Designing an antibody Fv against a PadR domain

The target was a bacterial protein, the transcription regulator PadR N-terminal domain-containing protein.

Target sequence: MSEPTRGLLPGTVDLVILQTLTQGPLHGFGVSRSIQARSEGALELQDAALYQALHRMERAGWIEAEWGVSDKGRRAKFYHLTAEGHRQLEQEVGFWRRYAEAVFKVLEPVASEG

Starting Fv, with heavy (HC) and light (LC) chains each numbered sequentially: VH: QVQLQESGPGLVKPSETLSLTCTVSGFSVSDFARHWVRQAPGKGLEWLGVIYKSGRTDYNTPFTSRLTISVDTSKNQFSLKLSSVTAADTAVYYCARTFNNYFDHWGQGTLVTVSS VL: EIVLTQSPDFQSVTPKEKVTITCRASQSIGISLHWYQQKPDQSPKLLIKHATTLQSGIPSRFSGSGSGTDFTLTINSLEAEDAATYYCQQYYKTPATFGQGTKLEIK

Modelled complex:
């Protein structure tokens, strides 16, 4: 069968949203599009999951929202990464780097040296 | 309306602890990150530290050993203690809050003079 | 630590002239640069947020531009009441930092 191309693993949603916002403030649709574009279509975040995560991260103080005007001239809620959000991102990247390294060590072929 | 107001002694002796309180109205002290900023006479603005909504603190490097910021939610207040003061700590002290990484509201400031 | 360097430190200006103040960040902060006005014996007053967005209640003669590391505050047609010290500020990362200030005086 074909490769999985949908959804984010649980526990990675905050990581990718925070990283996306390092480029500057974005409204929710902009965050979703940026994730999809940067992952070359491999990652997709459904609107419901996106907005639930944004709400949770706003309560945690990692992002803050302010109304602005979108490229289409409509009011949109723009999300800004806070200094606390930057710190959280660094911690999340560090964790995932270590976790990914550990998983790949397990996936290495078992002792086949001669 | 949103207001922050500093209070505390205006004169502190060298080596003692400078203690200030910021009383907040128009919002709950627990809803925003809360900061202290100071300005020595004729000088620029110097950020001292923050207490986040979570209760975690960050202090500017020169002050990490002397500064304590705390919050009292029941009184809608947050506080500054700066130990072992010298004449170099003479400044106007402001409390402030951030929203989207900018300081949207400031107290009016209180001058603290360190002198024997 | 992100250092903000303003230019000039001081400027004596004539009313109705255009004034430009610059702020350079030691590393990219996107648009997370904010401008304040401070008059003698007063607390700072927010003018511009996020590089370009005028704060509510601030006269339209004030504007901001820039992104990344280079930012500019512009006062189009200076008024006597604009004599003050101006600061740029970031809190993209801890610690929050301010530029050293630019003092404007009226000739």
């Amino acid at each position: 069968m074909s490769e999985p191309t949908r959804g984010l693993l649980p526990g990675t949603v905050d990581l990718v949203i925070l990283q996306t916002l390092t480029q500057g403030p974005l409204h929710g649709f902009g965050v979703s599009r940026s994730i999809q574009a940067r992952s070359e279509g491999a990652l997709e975040l459904q609107d419901a999951a996106l907005y639930q995560a944004l709400h949770r991260m706003e309560r945690a103080g990692w992002i803050e929202a302010e109304w602005g005007v979108s490229d289409k001239g409509r009011r949109a809620k723009f999300y800004h990464l806070t200094a606390e959000g930057h710190r959280q991102l660094e911690q999340e990247v560090g964790f995932w780097r270590r976790y990914a390294e550990a998983v790949f060590k397990v996936l290495e072929p078992v002792a086949s040296e001669g | 309306q949103v207001q922050l107001q500093e209070s505390g002694p205006g004169l502190v002796k060298p080596s003692e602890t400078l203690s200030l309180t910021c009383t907040v109205s128009g919002f709950s002290v627990s809803d925003f990150a809360r900061h202290w900023v100071r300005q020595a006479p004729g000088k620029g603005l110097e950020w001292l530290g923050v207490i986040y909504k979570s209760g975690r603190t960050d202090y500017n490097t020169p002050f990490t050993s002397r500064l304590t910021i705390s919050v009292d939610t029941s009184k809608n207040q947050f506080s500054l203690k700066l130990s072992s003061v010298t004449a170099a700590d003479t400044a106007v002290y402001y409390c402030a809050r951030t929203f989207n990484n900018y300081f949207d509201h400031w107290g009016q400031g209180t001058l603290v003079t360190v002198s024997s | 630590e992100i250092v903000l360097t303003q230019s000039p430190d001081f400027q004596s200006v004539t009313p109705k002239e255009k004034v430009t103040i610059t702020c350079r960040a030691s590393q990219s902060i996107g648009i997370s640069l904010h401008w304040y006005q401070q008059k003698p014996d007063q607390s700072p007053k927010l003018l511009i947020k996020h590089a370009t967005t005028l704060q509510s209640g601030i006269p339209s003669r004030f504007s901001g531009s820039g992104s990344g590391t280079d930012f500019t505050l512009t006062i189009n047609s200076l008024e006597a009441e604009d004599a003050a010290t101006y600061y740029c500020q970031q809190y993209y990362k801890t610690p929050a930092t301010f530029g050293q200030g630019t003092k404007l005086e009226i000739k």

All structures and effects on binding here were computed, not measured, and reflect how a structure prediction model judged the interface.

1. HC Y102V with LC Y92L badly underperformed the starting design in silico. HC Y102, in CDR-H3, had hydrogen-bonded to target E66, while LC Y92, in CDR-L3, had bonded to the target's T22 backbone and rested against its H86. Neither replacement could form those side-chain bonds, and the variant could not be placed reliably.

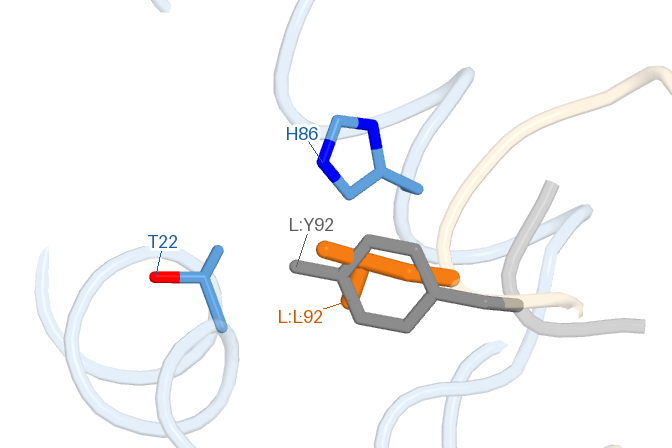
LC Y92L near target T22 and H86, with the old side chain gray, the new one orange and target residues blue. Here and below, any dashes link polar atoms that lie close in one sampled model; the discussion ignores those that don't recur across predictions.

2. With HC F99H and LC Y92T, the modelled interaction got stronger, and this design became the parent. HC H99 gave up packing against target E66, which HC N100 picked up, and LC T92 only grazed target T82, A83 and H86. The LC tyrosine was evidently dispensable, but these lighter contacts did not explain the gain.

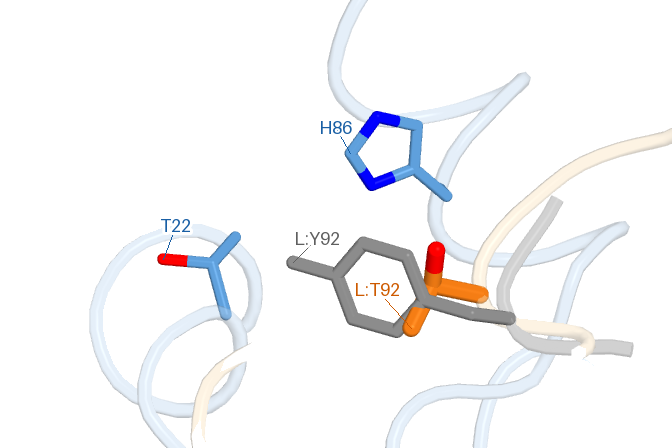
LC Y92T near target T22 and H86.

3. HC H99S/N100V with LC Y91L was predicted to be severely damaging. HC N100 had hydrogen-bonded along the target's E64–E66 strand, and LC Y91 had leaned on target A83. No dependable complex emerged, and no single substitution could be blamed.

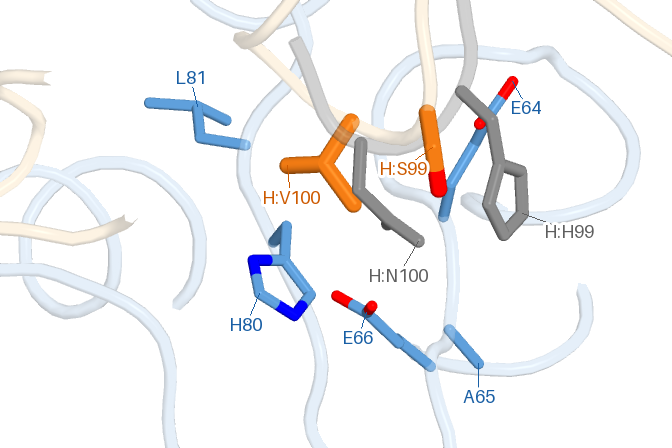
HC H99S/N100V beside target E64, A65, E66 and H80.

4. HC N100V with LC Q55V outperformed the parent in silico and replaced it. HC V100 kept the backbone hydrogen bond to target E64 and the packing against target E66 and H80, while HC H99 gained packing on that same E66. A polar side chain therefore seemed unnecessary at HC 100. LC 55, in CDR-L2, made no lasting contact before or after, though it could have contributed indirectly.

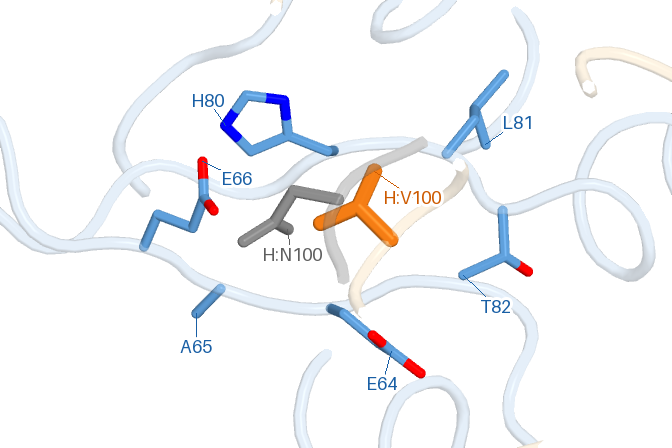
HC N100V beside target E64, E66 and H80.

5. The modelled interaction got weaker with HC V100L/Y102D. The binder shifted: HC L100 lay against target P25, E66 and F78, and its backbone bond moved from target E64 to E66. HC D102 lost the tyrosine's hold on target E66, plausibly because the two acids repelled each other.

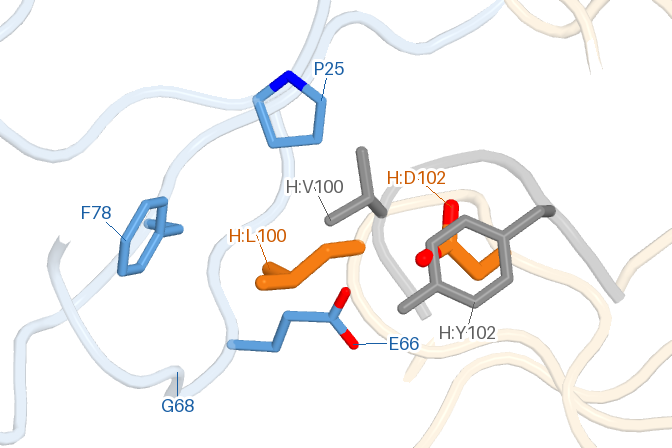
HC V100L/Y102D near target P25, E66 and F78, with the old binder laid onto the new pose.

6. HC V100N with LC H50G underperformed the parent by a wide margin in silico. The asparagine hydrogen-bonded to target E66, but glycine removed the CDR-L2 histidine's bond to that glutamate and its packing against target H80. Since asparagine had served in earlier parents, the missing histidine was the likelier cause of so large a drop.

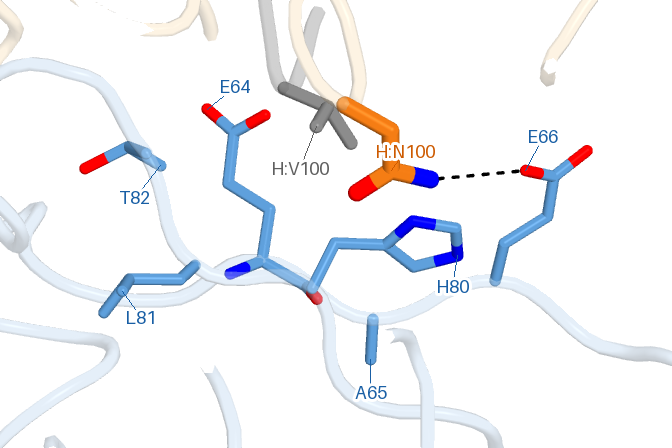
HC V100N beside target E64, E66 and H80.

7. HC R56E/V100N was predicted to be damaging. In CDR-H2, HC R56 had formed a salt bridge with target E84 while lying against the like-charged target R87. Glutamate reversed that arrangement, trading one charge conflict for another. HC H99 also lost its bond to target E64 and its packing on target E66, and new polar contacts elsewhere apparently did not compensate.

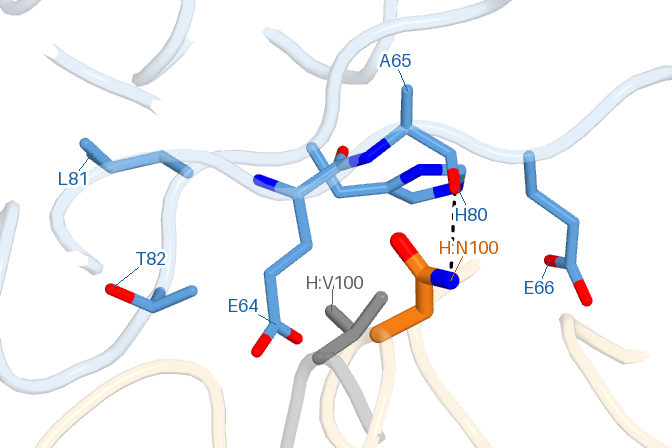
HC V100N with target E64, A65, E66 and H80.

8. HC H99Y with LC H50Q made the modelled interaction much weaker. HC H99 had hydrogen-bonded to target E64 and the A65 backbone, and LC H50 had linked target E66 and H80. Tyrosine may have been too bulky, or glutamine a poor stand-in for a ring, but the variant's placement was too uncertain to tell.

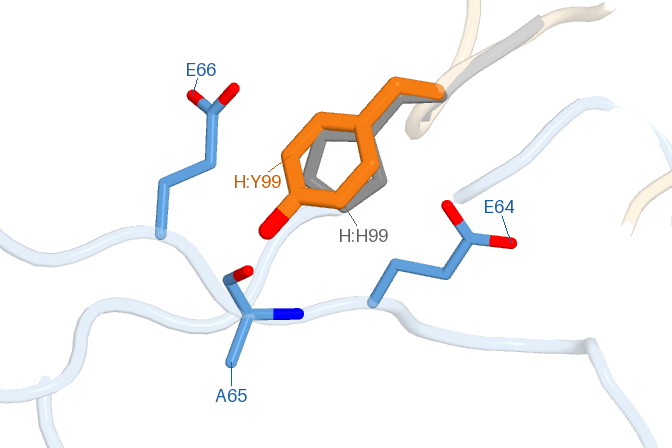
HC H99Y near target E64, A65 and E66, with the variant laid onto the parent's pose.

9. HC Y52S with LC Y91E was predicted to be tolerated, with no clear change, so the parent stayed. The tyrosines had packed against target E84 and A83, respectively, and their replacements only brushed those residues. A new salt bridge from HC D58 to target R87 may have offset the loss.

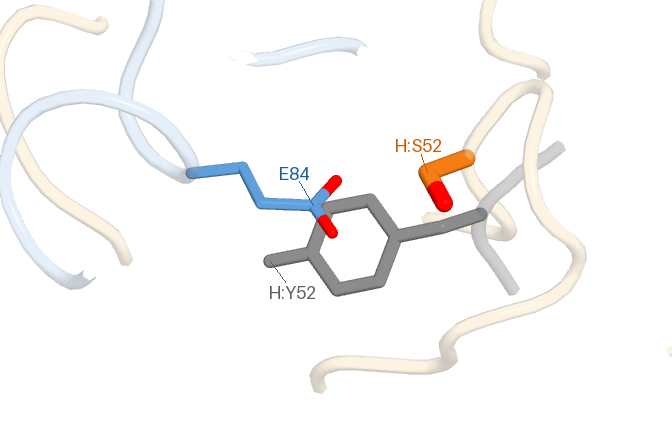
HC Y52S beside target E84.

10. HC T57I/Y102R with LC I31T was predicted to be advantageous and was carried forward. HC R102 replaced the tyrosine's hydrogen bond and packing at target E66 with a salt bridge. HC 57 remained without steady contact, and LC T31 let go of target P25. Charge pairing was an appealing explanation, though it was not tested alone, and HC S54, HC N101 and LC K93 also gained contacts as HC H99 lost some.

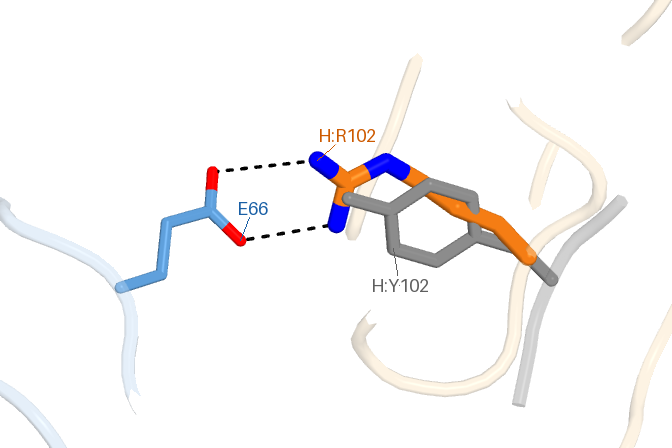
HC Y102R beside target E66.

11. HC R56E/N101T with LC T92K greatly underperformed the new parent in silico. The substitutions removed the arginine paired with target E84 and the asparagine bonded to the target's L81 backbone, and put a long, charged side chain where threonine had skimmed target H86. Any of these might have mattered, as no credible binding arrangement was found.

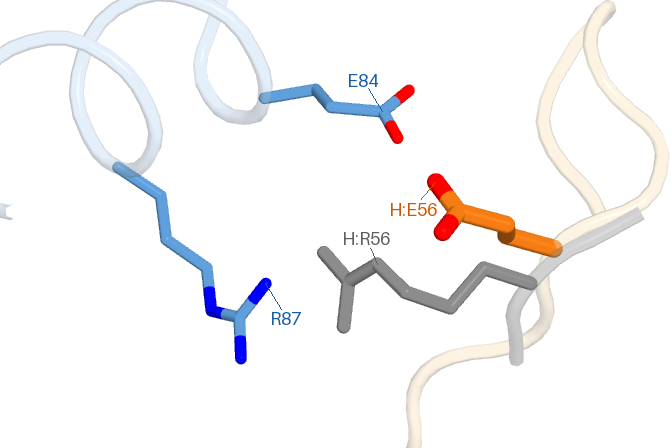
HC R56E near target E84 and R87, with the variant laid onto the parent's pose.

12. The modelled interaction held about level with HC S54D and LC Y91F, and the parent was kept. HC D54 swapped a hydrogen bond to target E84 for a like-charge approach, perhaps balanced by a new salt bridge between HC K53 and target E64. LC F91 still covered target A83, suggesting that the tyrosine hydroxyl mattered little.

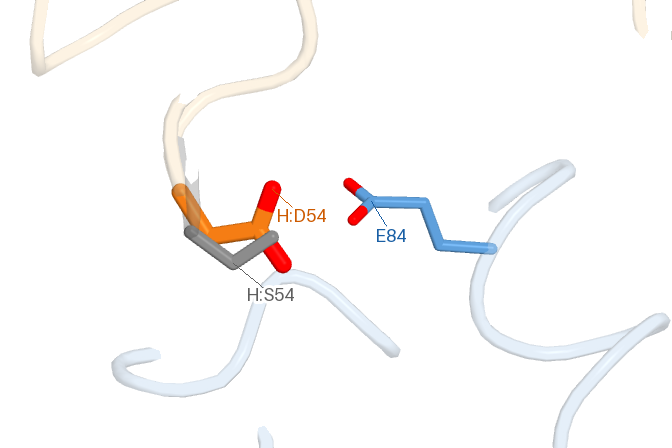
HC S54D beside target E84.

13. For HC Y52R with LC K49E, the predicted effect was highly damaging. HC Y52 had rested on target E84, and the framework residue LC K49 had formed a salt bridge with target E66. The variant had no trustworthy pose, but because serine had been tolerated at HC 52, suspicion fell on the charge reversal at LC 49.

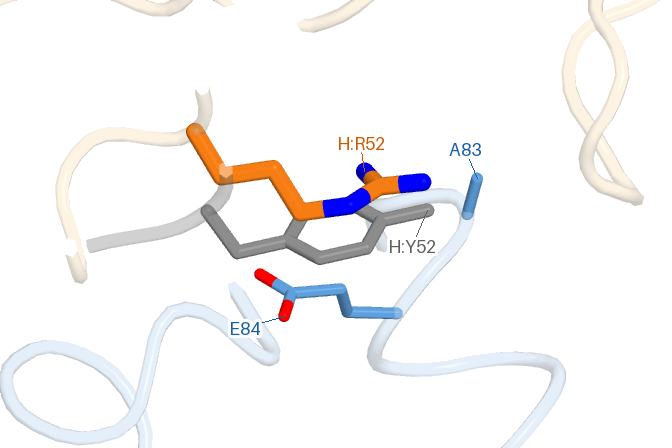
HC Y52R near target A83 and E84.

14. HC R102W with LC Y91L left the modelled interaction far weaker. Tryptophan packed against target E66 and H80 but could not keep the salt bridge, and LC H50 lost its own bond to that glutamate. LC L91 still touched target A83. The lost polar contacts were a plausible cause, although LC Y91L had also appeared in the poor third design.

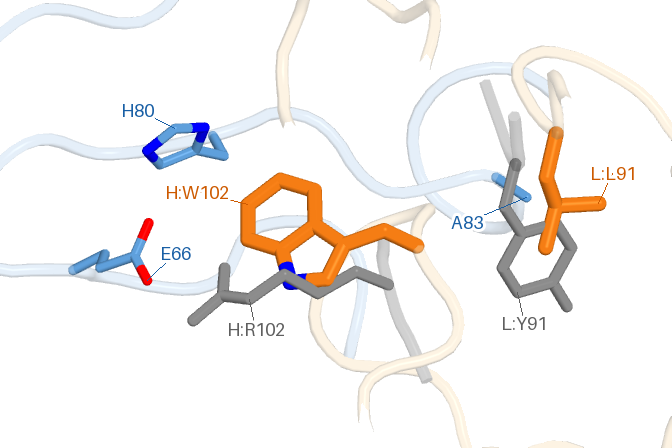
HC R102W and LC Y91L near target E66, H80 and A83.

15. HC N101V with LC T92S underperformed in silico and was not adopted. Valine could not reproduce the asparagine's hydrogen bond to the target's L81 backbone and made only glancing contact. LC S92 gained a backbone hydrogen bond to target H86, seemingly too little to compensate.

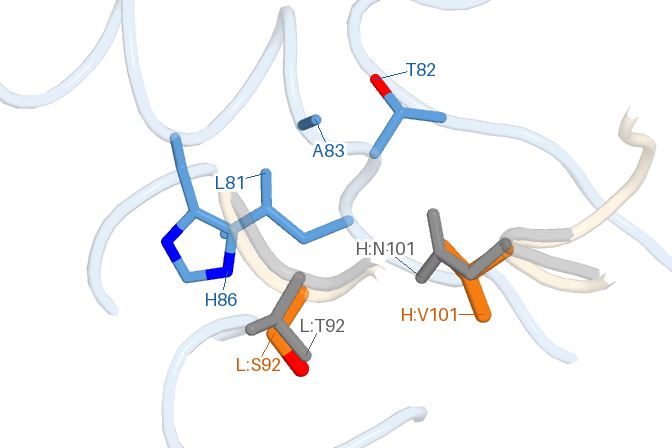
HC N101V and LC T92S near target L81, T82, A83 and H86.

Design 10 was the best overall, carrying HC T57I/F99H/N100V/Y102R and LC I31T/Q55V/Y92T. It far outperformed the start in silico, and its interface was predicted with moderate confidence.

Final sequence: VH: QVQLQESGPGLVKPSETLSLTCTVSGFSVSDFARHWVRQAPGKGLEWLGVIYKSGRIDYNTPFTSRLTISVDTSKNQFSLKLSSVTAADTAVYYCARTHVNRFDHWGQGTLVTVSS VL: EIVLTQSPDFQSVTPKEKVTITCRASQSIGTSLHWYQQKPDQSPKLLIKHATTLVSGIPSRFSGSGSGTDFTLTINSLEAEDAATYYCQQYTKTPATFGQGTKLEIK

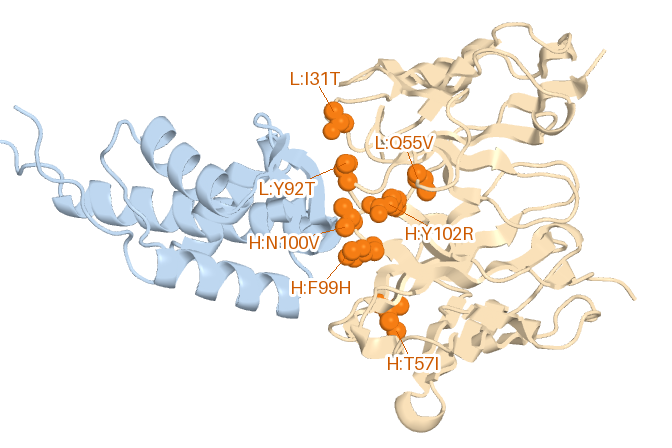
The final complex, with the target pale blue, the binder pale orange and side chains that differ from the start as orange spheres.

Against this target, the predictions favored surrounding its E66 with positive charges and hydrogen-bond donors: arginine at HC 102, lysine at LC 49 and histidine at LC 50, which also packed against target H80. Along the target's strands, they favored histidine at HC 99, a compact valine at HC 100 with its backbone bonded to target E64, and asparagine at HC 101 to reach the target's L81 backbone. On the helix, the best design paired HC S54 and R56 with target E84, set an aromatic LC 91 against target A83 and kept a small threonine at LC 92. HC 52, HC 54 and LC 91 allowed some variation.

The predictions disfavored acids at LC 49, HC 56 or HC 102, hydrophobic replacements at HC 101 or 102, leucine at LC 91 and loss of LC H50. Because every design combined substitutions, each of these single-position preferences remained an inference.